# Reading a nanobody's interface with a plasmid stabilization protein

The target is a small protein annotated as part of a plasmid stabilization system. The site is a face of β-strands bordered by helices and loops, where greasy side chains mingle with polar ones.

Target sequence: MVGSQEFRNKIRSMISQKYNLEFLGSNFDQIASFISESKAQKIYSWVQGVIEKKIQPITISSKKKYKDWRINELMAFRHPFNIDNVEYRIMFIKVKNSFYIEFHLGDHKYYDTVRKSLDLKKGSY

Starting nanobody: EVQLVESGGGVVQPGGSLRLSCVASRITDFLFFRAWYRQTPGNQRDWLATIYRNGLAFYADSVKGRFTVSRDNAKNTVYLQMNSLRPEDTALYYCRDLAYDYWGQGTLVTVSS

Predicted structure:
Amino acid sequence: MVGSQEFRNKIRSMISQKYNLEFLGSNFDQIASFISESKAQKIYSWVQGVIEKKIQPITISSKKKYKDWRINELMAFRHPFNIDNVEYRIMFIKVKNSFYIEFHLGDHKYYDTVRKSLDLKKGSY
Amino acid sequence: EVQLVESGGGVVQPGGSLRLSCVASRITDFLFFRAWYRQTPGNQRDWLATIYRNGLAFYADSVKGRFTVSRDNAKNTVYLQMNSLRPEDTALYYCRDLAYDYWGQGTLVTVSS
């Protein structure tokens, strides 16, 4: 199993230092501690592929344009994975035209809570 | 341009409580991401809490259960309620707009007997 701090550090090392990256999730460290080393490597490969634009992530856009912002949309990227038949999701939240990124880790209920809080469209599959 | 002003810092005994405020000087209904940070001399600023526009909040492990972030959208204000304060909470506390990366000037909290 990977350590939670090792998992965070690896993800941070893949993202340009100019970005403010926050790791969020109601049980982030607990969930991260249950990720096998082989599953973690698949997650790292997906993160790197998305950053390098070699993988097209599942993208969820906002329902509305935000007035009085110099941004047009929030972008959410999600990637499902399983631990012992329980489905979890990685979720990037990025504000377009900014240097702010959130990396979320949680189950489907956590994902829906965050999605609804940000007025993101219900999942498109 | 958004300008953030923190207030409410001061001197408090260990175990005490303090409420910080962060007021945005320009009214925007769509500032989604406000956060609190703190900094001691010679160290990086530490993330404490983030609050979304609808009130959903996230906390660093070091402050969970003691600090509560909240907001009053009508006043363009975000609050940090700090309870069970400890000497290690002594720091300069900053409010931040995460989307535009604006910082306030900070408000000093000192926890000492």
């Amino acid at each position: 199993m990977v350590g939670s701090q090792e998992f965070r550090n690896k993800i941070r090392s893949m993202i340009s230092q100019k970005y403010n990256l926050e790791f969020l999730g109601s049980n982030f460290d607990q969930i991260a501690s249950f990720i096998s080393e082989s599953k973690a490597q698949k997650i790292y490969s997906w993160v790197q592929g998305v950053i390098e634009k070699k993988i097209q992530p599942i993208t969820i856009s906002s329902k509305k344009k935000y007035k009085d912002w110099r941004i047009n949309e929030l972008m959410a990227f999600r990637h499902p994975f399983n631990i012992d038949n329980v489905e979890y999701r990685i979720m990037f939240i990025k504000v377009k035209n900014s240097f702010y990124i959130e990396f979320h880790l949680g189950d489907h209920k956590y994902y829906d809570t965050v999605r609804k809080s940000l007025d993101l469209k219900k999942g498109s599959y | 341009e958004v300008q953030l002003v923190e207030s409410g810092g001061g001197v408090v005994q260990p175990g005490g409580s303090l409420r910080l405020s962060c007021v945005a000087s320009r009214i925007t209904d769509f500032l989604f991401f406000r956060a609190w940070y703190r900094q001691t001399p010679g160290n990086q600023r530490d993330w404490l809490a983030t609050i979304y526009r609808n009130g959903l909040a996230f906390y660093a492990d070091s402050v969970k259960g003691r600090f509560t972030v909240s907001r009053d959208n009508a006043k363009n204000t975000v609050y940090l309620q700090m309870n069970s304060l400890r000497p290690e909470d002594t720091a300069l506390y900053y409010c931040r707009d995460l989307a535009y990366d604006y910082w306030g000037q900070g408000t000093l909290v000192t926890v000492s007997s």

Residues are numbered sequentially along each chain, without an antibody numbering scheme. The target's strands contributed Glu22, Leu24, Val95, Tyr100, Glu102 and His104, a helical stretch ran from Tyr110 to Leu118, and a loop carried Asp68 through Ile71.

Every structure and binding effect here came from computation, not experiment. A script chose the substitutions, and each variant was compared with the template, meaning the best design up to that point.

## CDR2 against the strands and helix

The first variant put leucine in place of the binder's Tyr52, and the predicted call was much worse. The tyrosine had hydrogen-bonded to the target's Glu102 and His104 while resting against Glu102, Ser117 and Leu118. No reliable pose emerged for the variant, but leucine has neither a flat ring nor a polar tip, and this mixed pocket probably needed both.

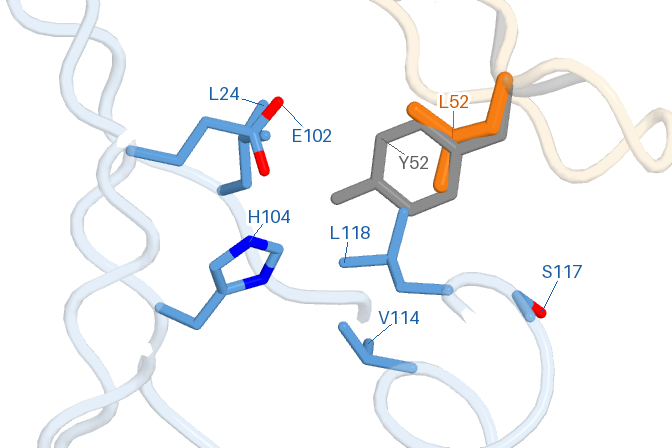
Leucine in place of Tyr52, laid onto the template's pose near the target's Glu102, His104 and Leu118, with the old side chain gray, the new one orange and target residues blue. The close-ups each come from a single predicted structure, whose polar contacts are dashed; some don't hold up in repeat predictions, and the text doesn't count them.

Asparagine in place of Tyr52 gave a variant that, according to the prediction, bound worse than the template. The shorter side chain hydrogen-bonded to the target's Ser117 and still met Leu118, but lost Glu102 and His104. The pose shifted, and the binder's Asn54 switched from the target's Ser117 to Asp119. Polarity alone apparently could not replace tyrosine's reach.

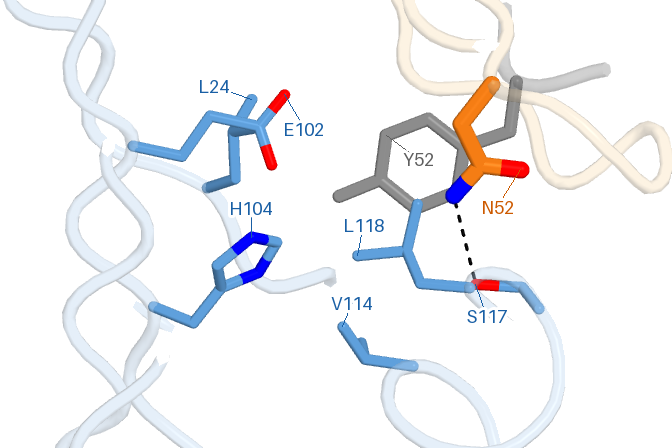
Asparagine in place of Tyr52, with the target's Glu102, His104, Ser117 and Leu118.

With tyrosine in place of Phe58, the binder lost much of its predicted affinity. The phenylalanine had nestled against the target's Leu24, His104 and Tyr110. The variant could not be placed with confidence, so the cause is uncertain, though the pocket may have lacked room or a partner for the added hydroxyl.

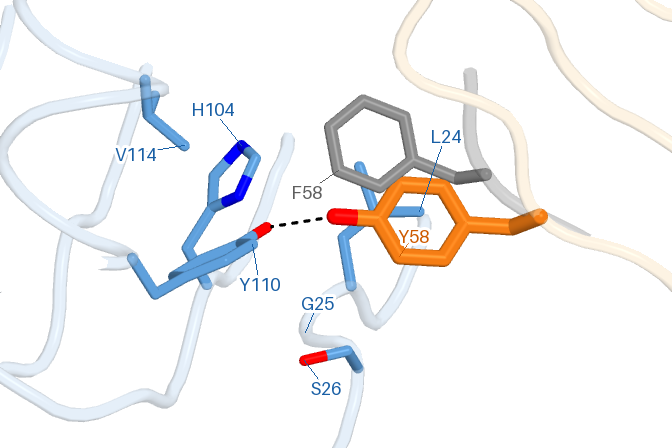
Tyrosine in place of Phe58, with the target's Leu24, Ser26, His104 and Tyr110.

The variant with valine in place of Phe58 was expected to bind far less avidly than the template. It too lacked a dependable pose. Valine is hydrophobic but probably too short to span the target's Leu24, His104 and Tyr110. Together, the two substitutions suggested a pocket closely fitted to phenylalanine.

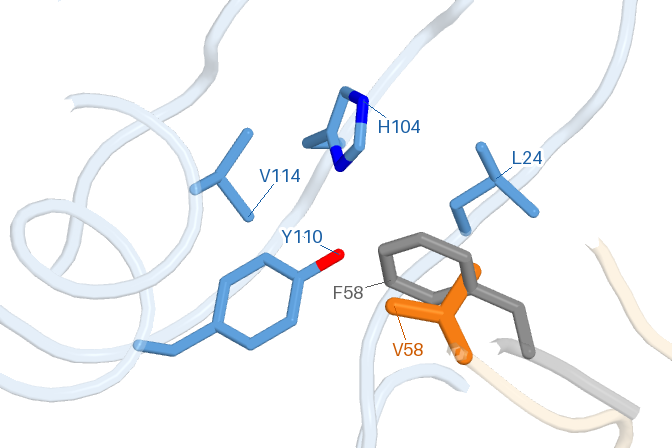
Valine in place of Phe58, with the target's Leu24, His104, Tyr110 and Val114.

Grafting glutamine in place of Asn54 improved the binder's predicted grip. The asparagine had hydrogen-bonded to the target's Ser117, which glutamine only grazed, so the local contacts did not explain the gain. The pose shifted, however. The binder's Phe32 reached the target's Leu118, Phe33 reached Ile71 and Leu98 reached Glu22, while Phe30 left Trp69. That broader packing may have been the benefit. This variant became the template.

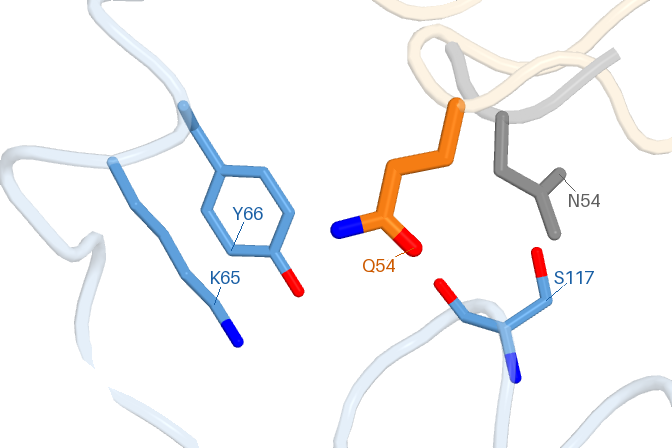
Glutamine in place of Asn54, with the target's Lys65, Tyr66 and Ser117.

## Across the three binding loops

Introducing leucine in place of Thr28, glutamate in place of Thr50 and glycine in place of Ala99 sharply lowered predicted affinity. Thr28 had made no lasting contact, and the other two had only skimmed the target around its Tyr100. No trustworthy pose resulted. Extra charge near the target's acidic strands or a floppier CDR3 could have hurt, but the effects could not be separated.

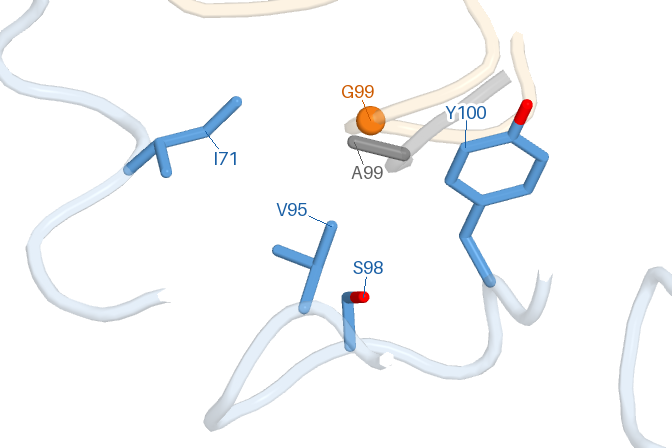
Glycine in place of Ala99, laid onto the template's pose beside the target's Ile71, Val95, Ser98 and Tyr100.

For leucine in place of Ile27, alanine in place of Tyr52 and lysine in place of Ala99, the computed verdict was much worse. Ile27 and Ala99 had touched the target only lightly, whereas Tyr52 had bonded to its Glu102 and His104. The variant had no credible pose. Losing the tyrosine was a plausible cause, given the earlier results, though the other substitutions may have contributed.

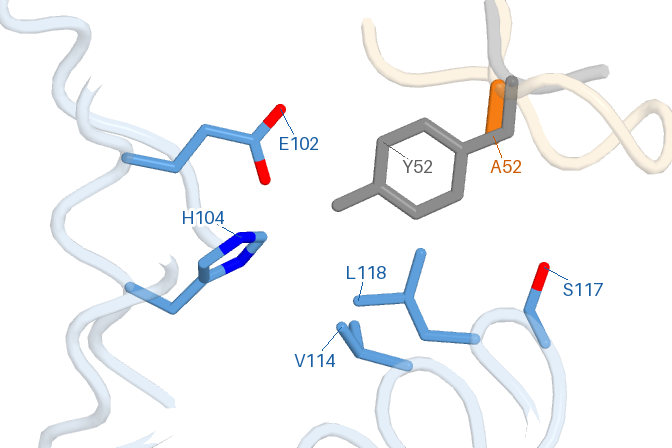
Alanine in place of Tyr52, laid onto the template's pose near the target's Glu102, His104 and Leu118.

## The rim of the site

Phenylalanine in place of the binder's Asp29 was predicted to bind better than the template. The aspartate had hovered by the target's Lys67 and Asp68, and the new ring lay against Arg70. Next door, the binder's Phe30 formed a backbone-to-backbone hydrogen bond with the target's Asp68 and settled against Asp68 and Trp69, although Phe33 lost touch with Glu102. Either adding the ring or removing a negative charge near Asp68 could have helped. The substitution was carried forward.

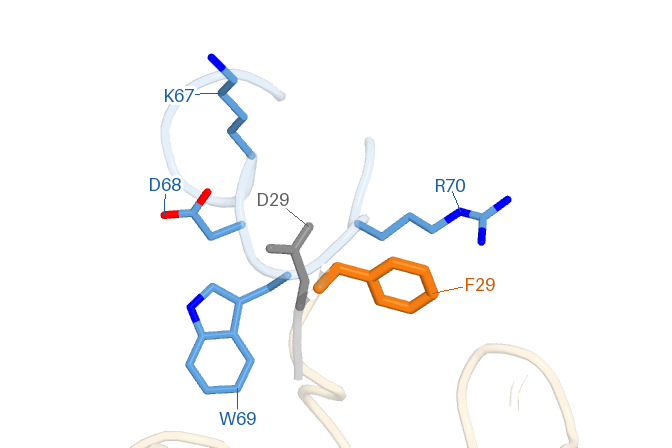
Phenylalanine in place of the binder's Asp29, with the target's Lys67, Asp68, Trp69 and Arg70.

The variant carrying arginine in place of Leu56 suffered a large loss of predicted affinity. Leucine had covered Thr113, Val114 and Ser117 on the target's helix. Arginine kept the outer two but missed Val114, and the binder's Lys64 lost a hydrogen bond to the backbone of the target's Ser26. A charged side chain with no salt bridge was probably a poor cover for this partly greasy patch.

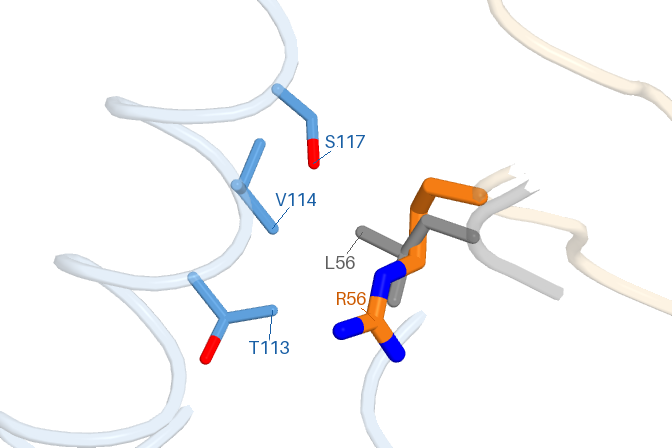
Arginine in place of Leu56, with the target's Thr113, Val114 and Ser117.

With glycine in place of Phe29, the binder was expected to bind about as well as the template, which stayed unchanged. Glycine gave up the target's Arg70 and merely brushed Asp68. The binder's Phe33 regained the target's Glu102, Lys64 lost its bond to Ser26, and the backbone bond from Phe30 survived. The ring thus looked dispensable, suggesting that the earlier gain came mostly from removing aspartate.

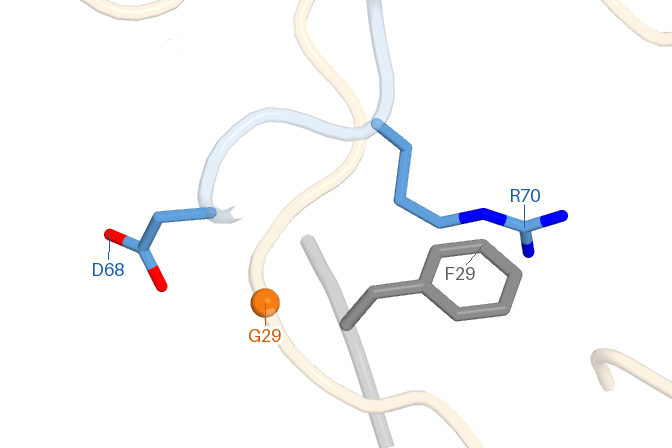
Glycine in place of Phe29, with the target's Asp68 and Arg70.

## The hydrophobic center and its neighbors

Grafting on phenylalanine in place of Leu31, aspartate in place of Phe33 and lysine in place of Arg53 greatly loosened the modelled grip. Leu31 had just reached the target's Trp69, while Arg53 had leaned on it and formed a salt bridge with Asp119. Phe33 had sat among the target's Ile71, Leu74, Val95, Tyr100 and Leu118. Burying a carboxylate there would likely be costly, but with three substitutions and no reliable pose, that remained a suspicion.

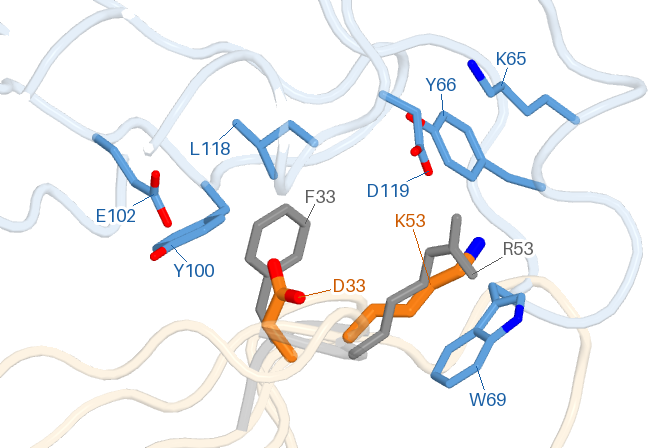
Aspartate in place of Phe33 and lysine in place of Arg53, laid onto the template's pose near the target's Trp69, Tyr100, Leu118 and Asp119.

Introducing proline in place of Ala99 lowered the binder's predicted affinity. Alanine's backbone had hydrogen-bonded to the target's Ser98. Proline pressed against the target's Val95, Ser98 and Tyr100, but that bond disappeared. Proline has no backbone NH to donate and stiffens a loop, and the added packing apparently did not compensate.

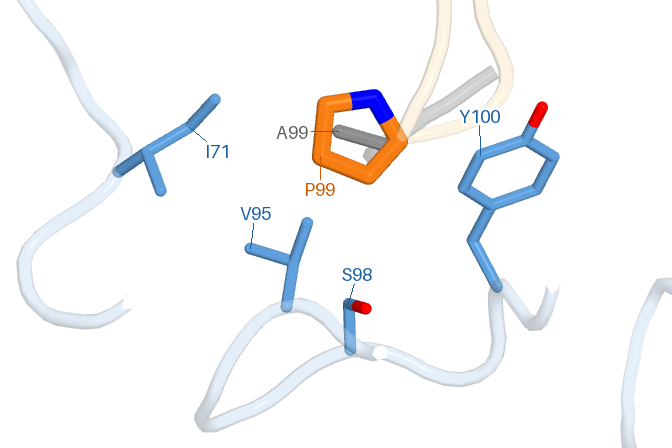
Proline in place of Ala99, with the target's Val95, Ser98 and Tyr100.

Leucine in place of Arg53, methionine in place of Phe58 and tryptophan in place of the binder's Tyr100 drew a predicted call of much worse. These disturbed three anchors: the salt bridge to the target's Asp119, the ring in the pocket beside Leu24, and a hydrogen bond to the backbone of Arg70. The variant could not be posed convincingly. The result fitted the earlier sensitivity of position 58 without isolating it.

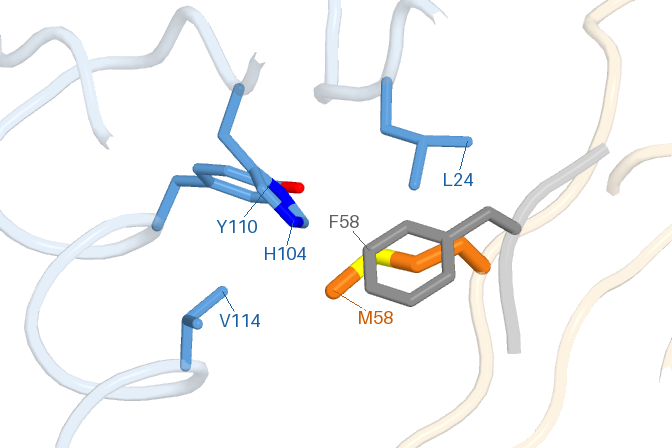
Methionine in place of Phe58, with the target's Leu24, His104, Tyr110 and Val114.

A variant with isoleucine in place of Phe32, serine in place of Thr50 and methionine in place of Arg96 bound far worse, according to the prediction. In the template, Phe32 lay against the target's Tyr66, Trp69, Ile71 and Leu118, Thr50 hydrogen-bonded to Glu22, and Arg96 to Asn20. The model left the variant's position unresolved. Losing the ring's broad surface or arginine's hydrogen bond could have mattered, but neither was tested alone.

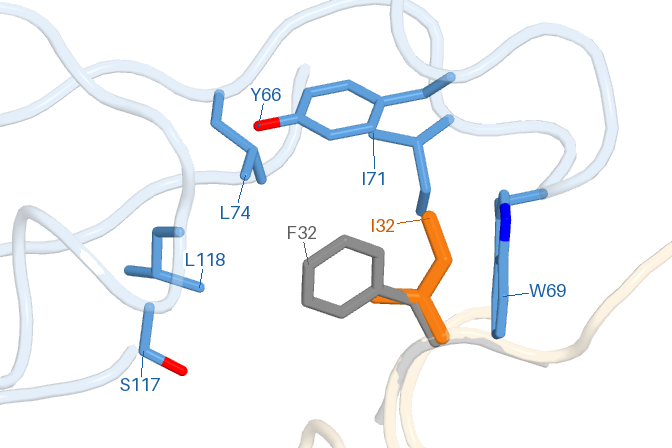
Isoleucine in place of Phe32, laid onto the template's pose among the target's Tyr66, Trp69, Ile71 and Leu118.

## Backbone contacts and side-chain pockets

With lysine in place of Phe30, methionine in place of Arg34 and aspartate in place of Gln54, the binder gained predicted affinity. Lys30 kept the backbone bond to the target's Asp68 and the contact with Trp69, though it no longer packed against Asp68. Position 34 made no persistent contact before or after. Asp54 added a hydrogen bond to the target's Ser117, and the backbone of the binder's Leu98 gained one to Asn20. Those bonds may have helped, but the credit belonged to the trio, which entered the template together.

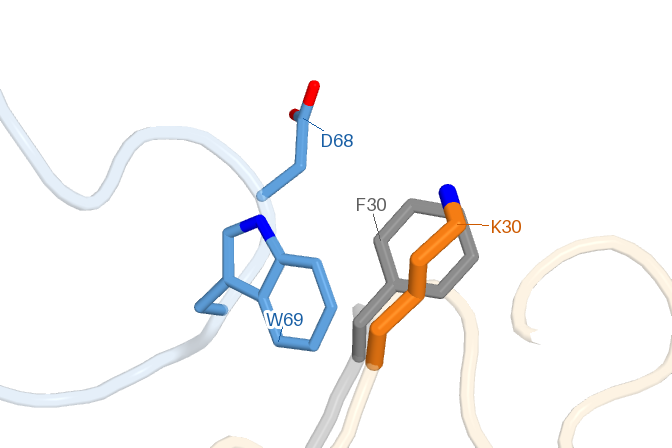
Lysine in place of Phe30, with the target's Asp68 and Trp69.

The variant with tyrosine in place of Leu98 was expected to bind much less avidly. Like leucine, tyrosine lay against the target's Glu22 and Tyr100, and it also hydrogen-bonded to Glu22. But the backbone bond to the target's Asn20 vanished, the binder's Trp47 and Thr50 lost their bonds to Glu22, and Ala99 lost its bond to Ser98. The bulkier residue seemed to disrupt a whole network, despite some new packing nearby.

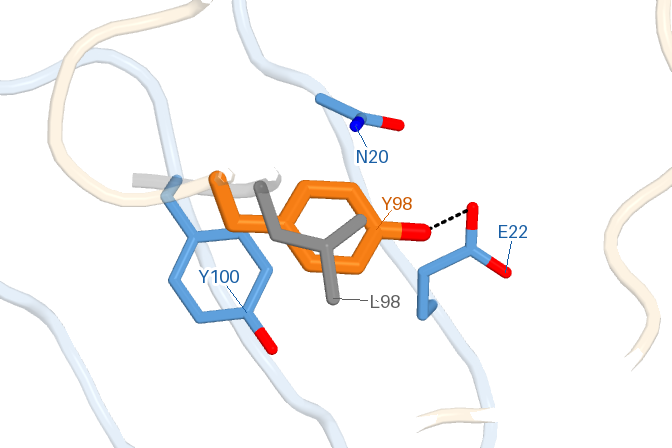
Tyrosine in place of Leu98, with the target's Asn20, Glu22 and Tyr100.

Grafting glycine in place of Phe33 markedly loosened the predicted grip. The ring had touched the target's Leu74, Val95, Tyr100, Glu102 and Leu118, and glycine held on to none of them. The pose shifted as the binder's Phe32 moved onto the target's Ile93, Val95 and Tyr100, while Phe29 and Lys30 came away from the loop around Trp69. Filling the vacancy apparently cost CDR1 its hold on the rim.

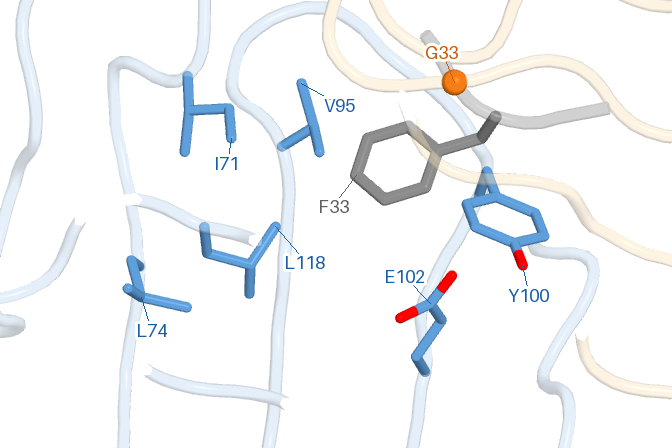
Glycine in place of Phe33, with the target's Leu74, Val95, Tyr100, Glu102 and Leu118.

Introducing aspartate in place of Phe29, which restored the starting residue, lowered predicted affinity. Packing against the target's Arg70 dwindled to a light touch, and the binder's Lys30 lost its backbone bond with the target's Asp68. Since glycine had been tolerated, the missing ring was an unlikely cause. More probably, the negative charge near Asp68 kept the two backbones apart.

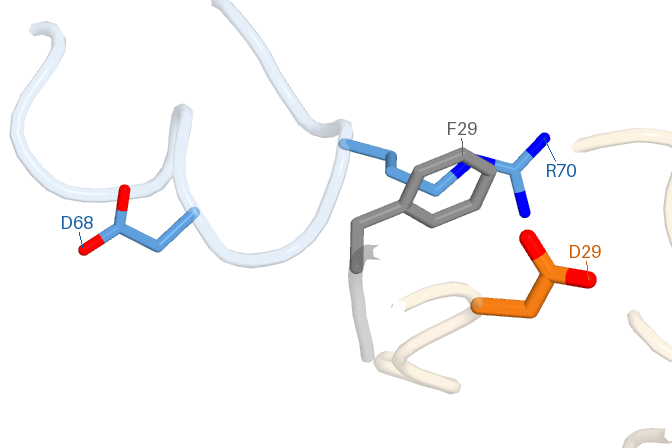
Aspartate in place of Phe29, with the target's Asp68 and Arg70.

For arginine in place of Tyr52, the computed call was much worse. Arginine formed a salt bridge with the target's Glu102, hydrogen-bonded to His104 and Ser117, and still touched Leu118. Yet the packing against Glu102 was gone, the binder's Leu56 and Phe58 both lost the target's Val114, and Lys64 lost its bond to Ser26. Attractive polar contacts apparently could not replace the fit of tyrosine's ring.

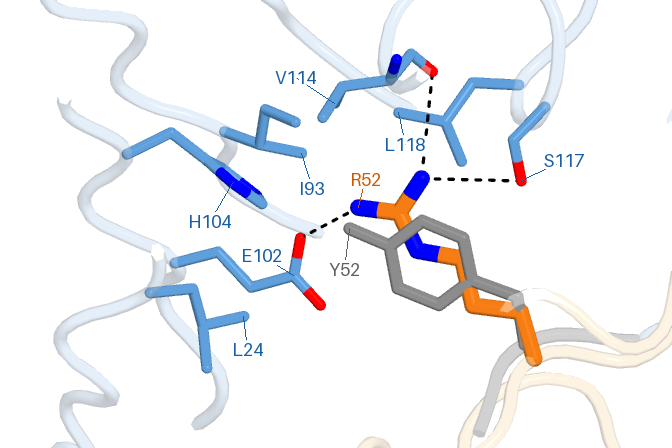
Arginine in place of Tyr52, with the target's Glu102, His104, Val114, Ser117 and Leu118.

## The whole interface

The best design carried phenylalanine in place of Asp29, lysine in place of Phe30, methionine in place of Arg34 and aspartate in place of Asn54. It was predicted to bind far better than the starting nanobody, with a confidently modelled interface.

Final sequence: EVQLVESGGGVVQPGGSLRLSCVASRITFKLFFMAWYRQTPGNQRDWLATIYRDGLAFYADSVKGRFTVSRDNAKNTVYLQMNSLRPEDTALYYCRDLAYDYWGQGTLVTVSS

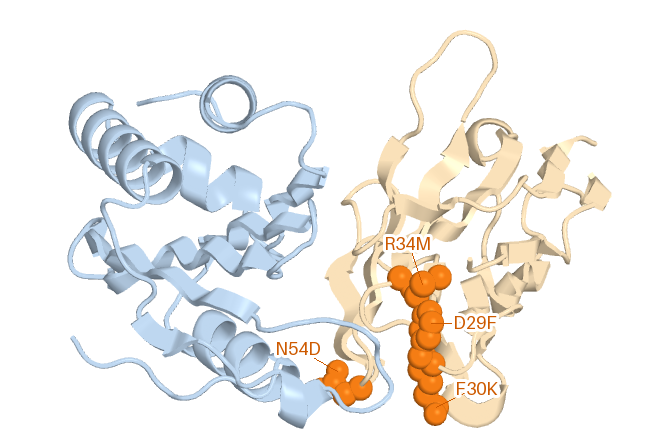
The whole final complex, with the target pale blue, the binder pale orange and side chains that differ from the start shown as orange spheres.

The predictions favor an aromatic core on the binder: Phe33 in the target's hydrophobic hollow around Leu74, Val95 and Leu118, Tyr52 reaching Glu102 and His104, and Phe58 between Leu24 and Tyr110. Every variant that altered one of these fared worse. The binder's Phe32 and Arg53 also made broad contacts, but were only changed alongside other residues.

Around that core, the predictions favor leucine at binder position 56 to cover the target's Val114. They also favor Leu98 and Ala99, which permit backbone bonds to the target's Asn20 and Ser98 and leave Glu22 available to the binder's Trp47 and Thr50. The rim allows more freedom. Binder position 29 accepted phenylalanine or glycine, both preserving the neighboring backbone bond to the target's Asp68, and position 54 accepted more than one polar side chain beside Ser117.

On the binder, the predictions argue against aspartate at 29, arginine at 52 or 56, tyrosine at 58 or 98, proline at 99, and shrinking any of the three core rings. Against this target, they favor a new polar contact only when it leaves the surrounding packing and backbone bonds intact.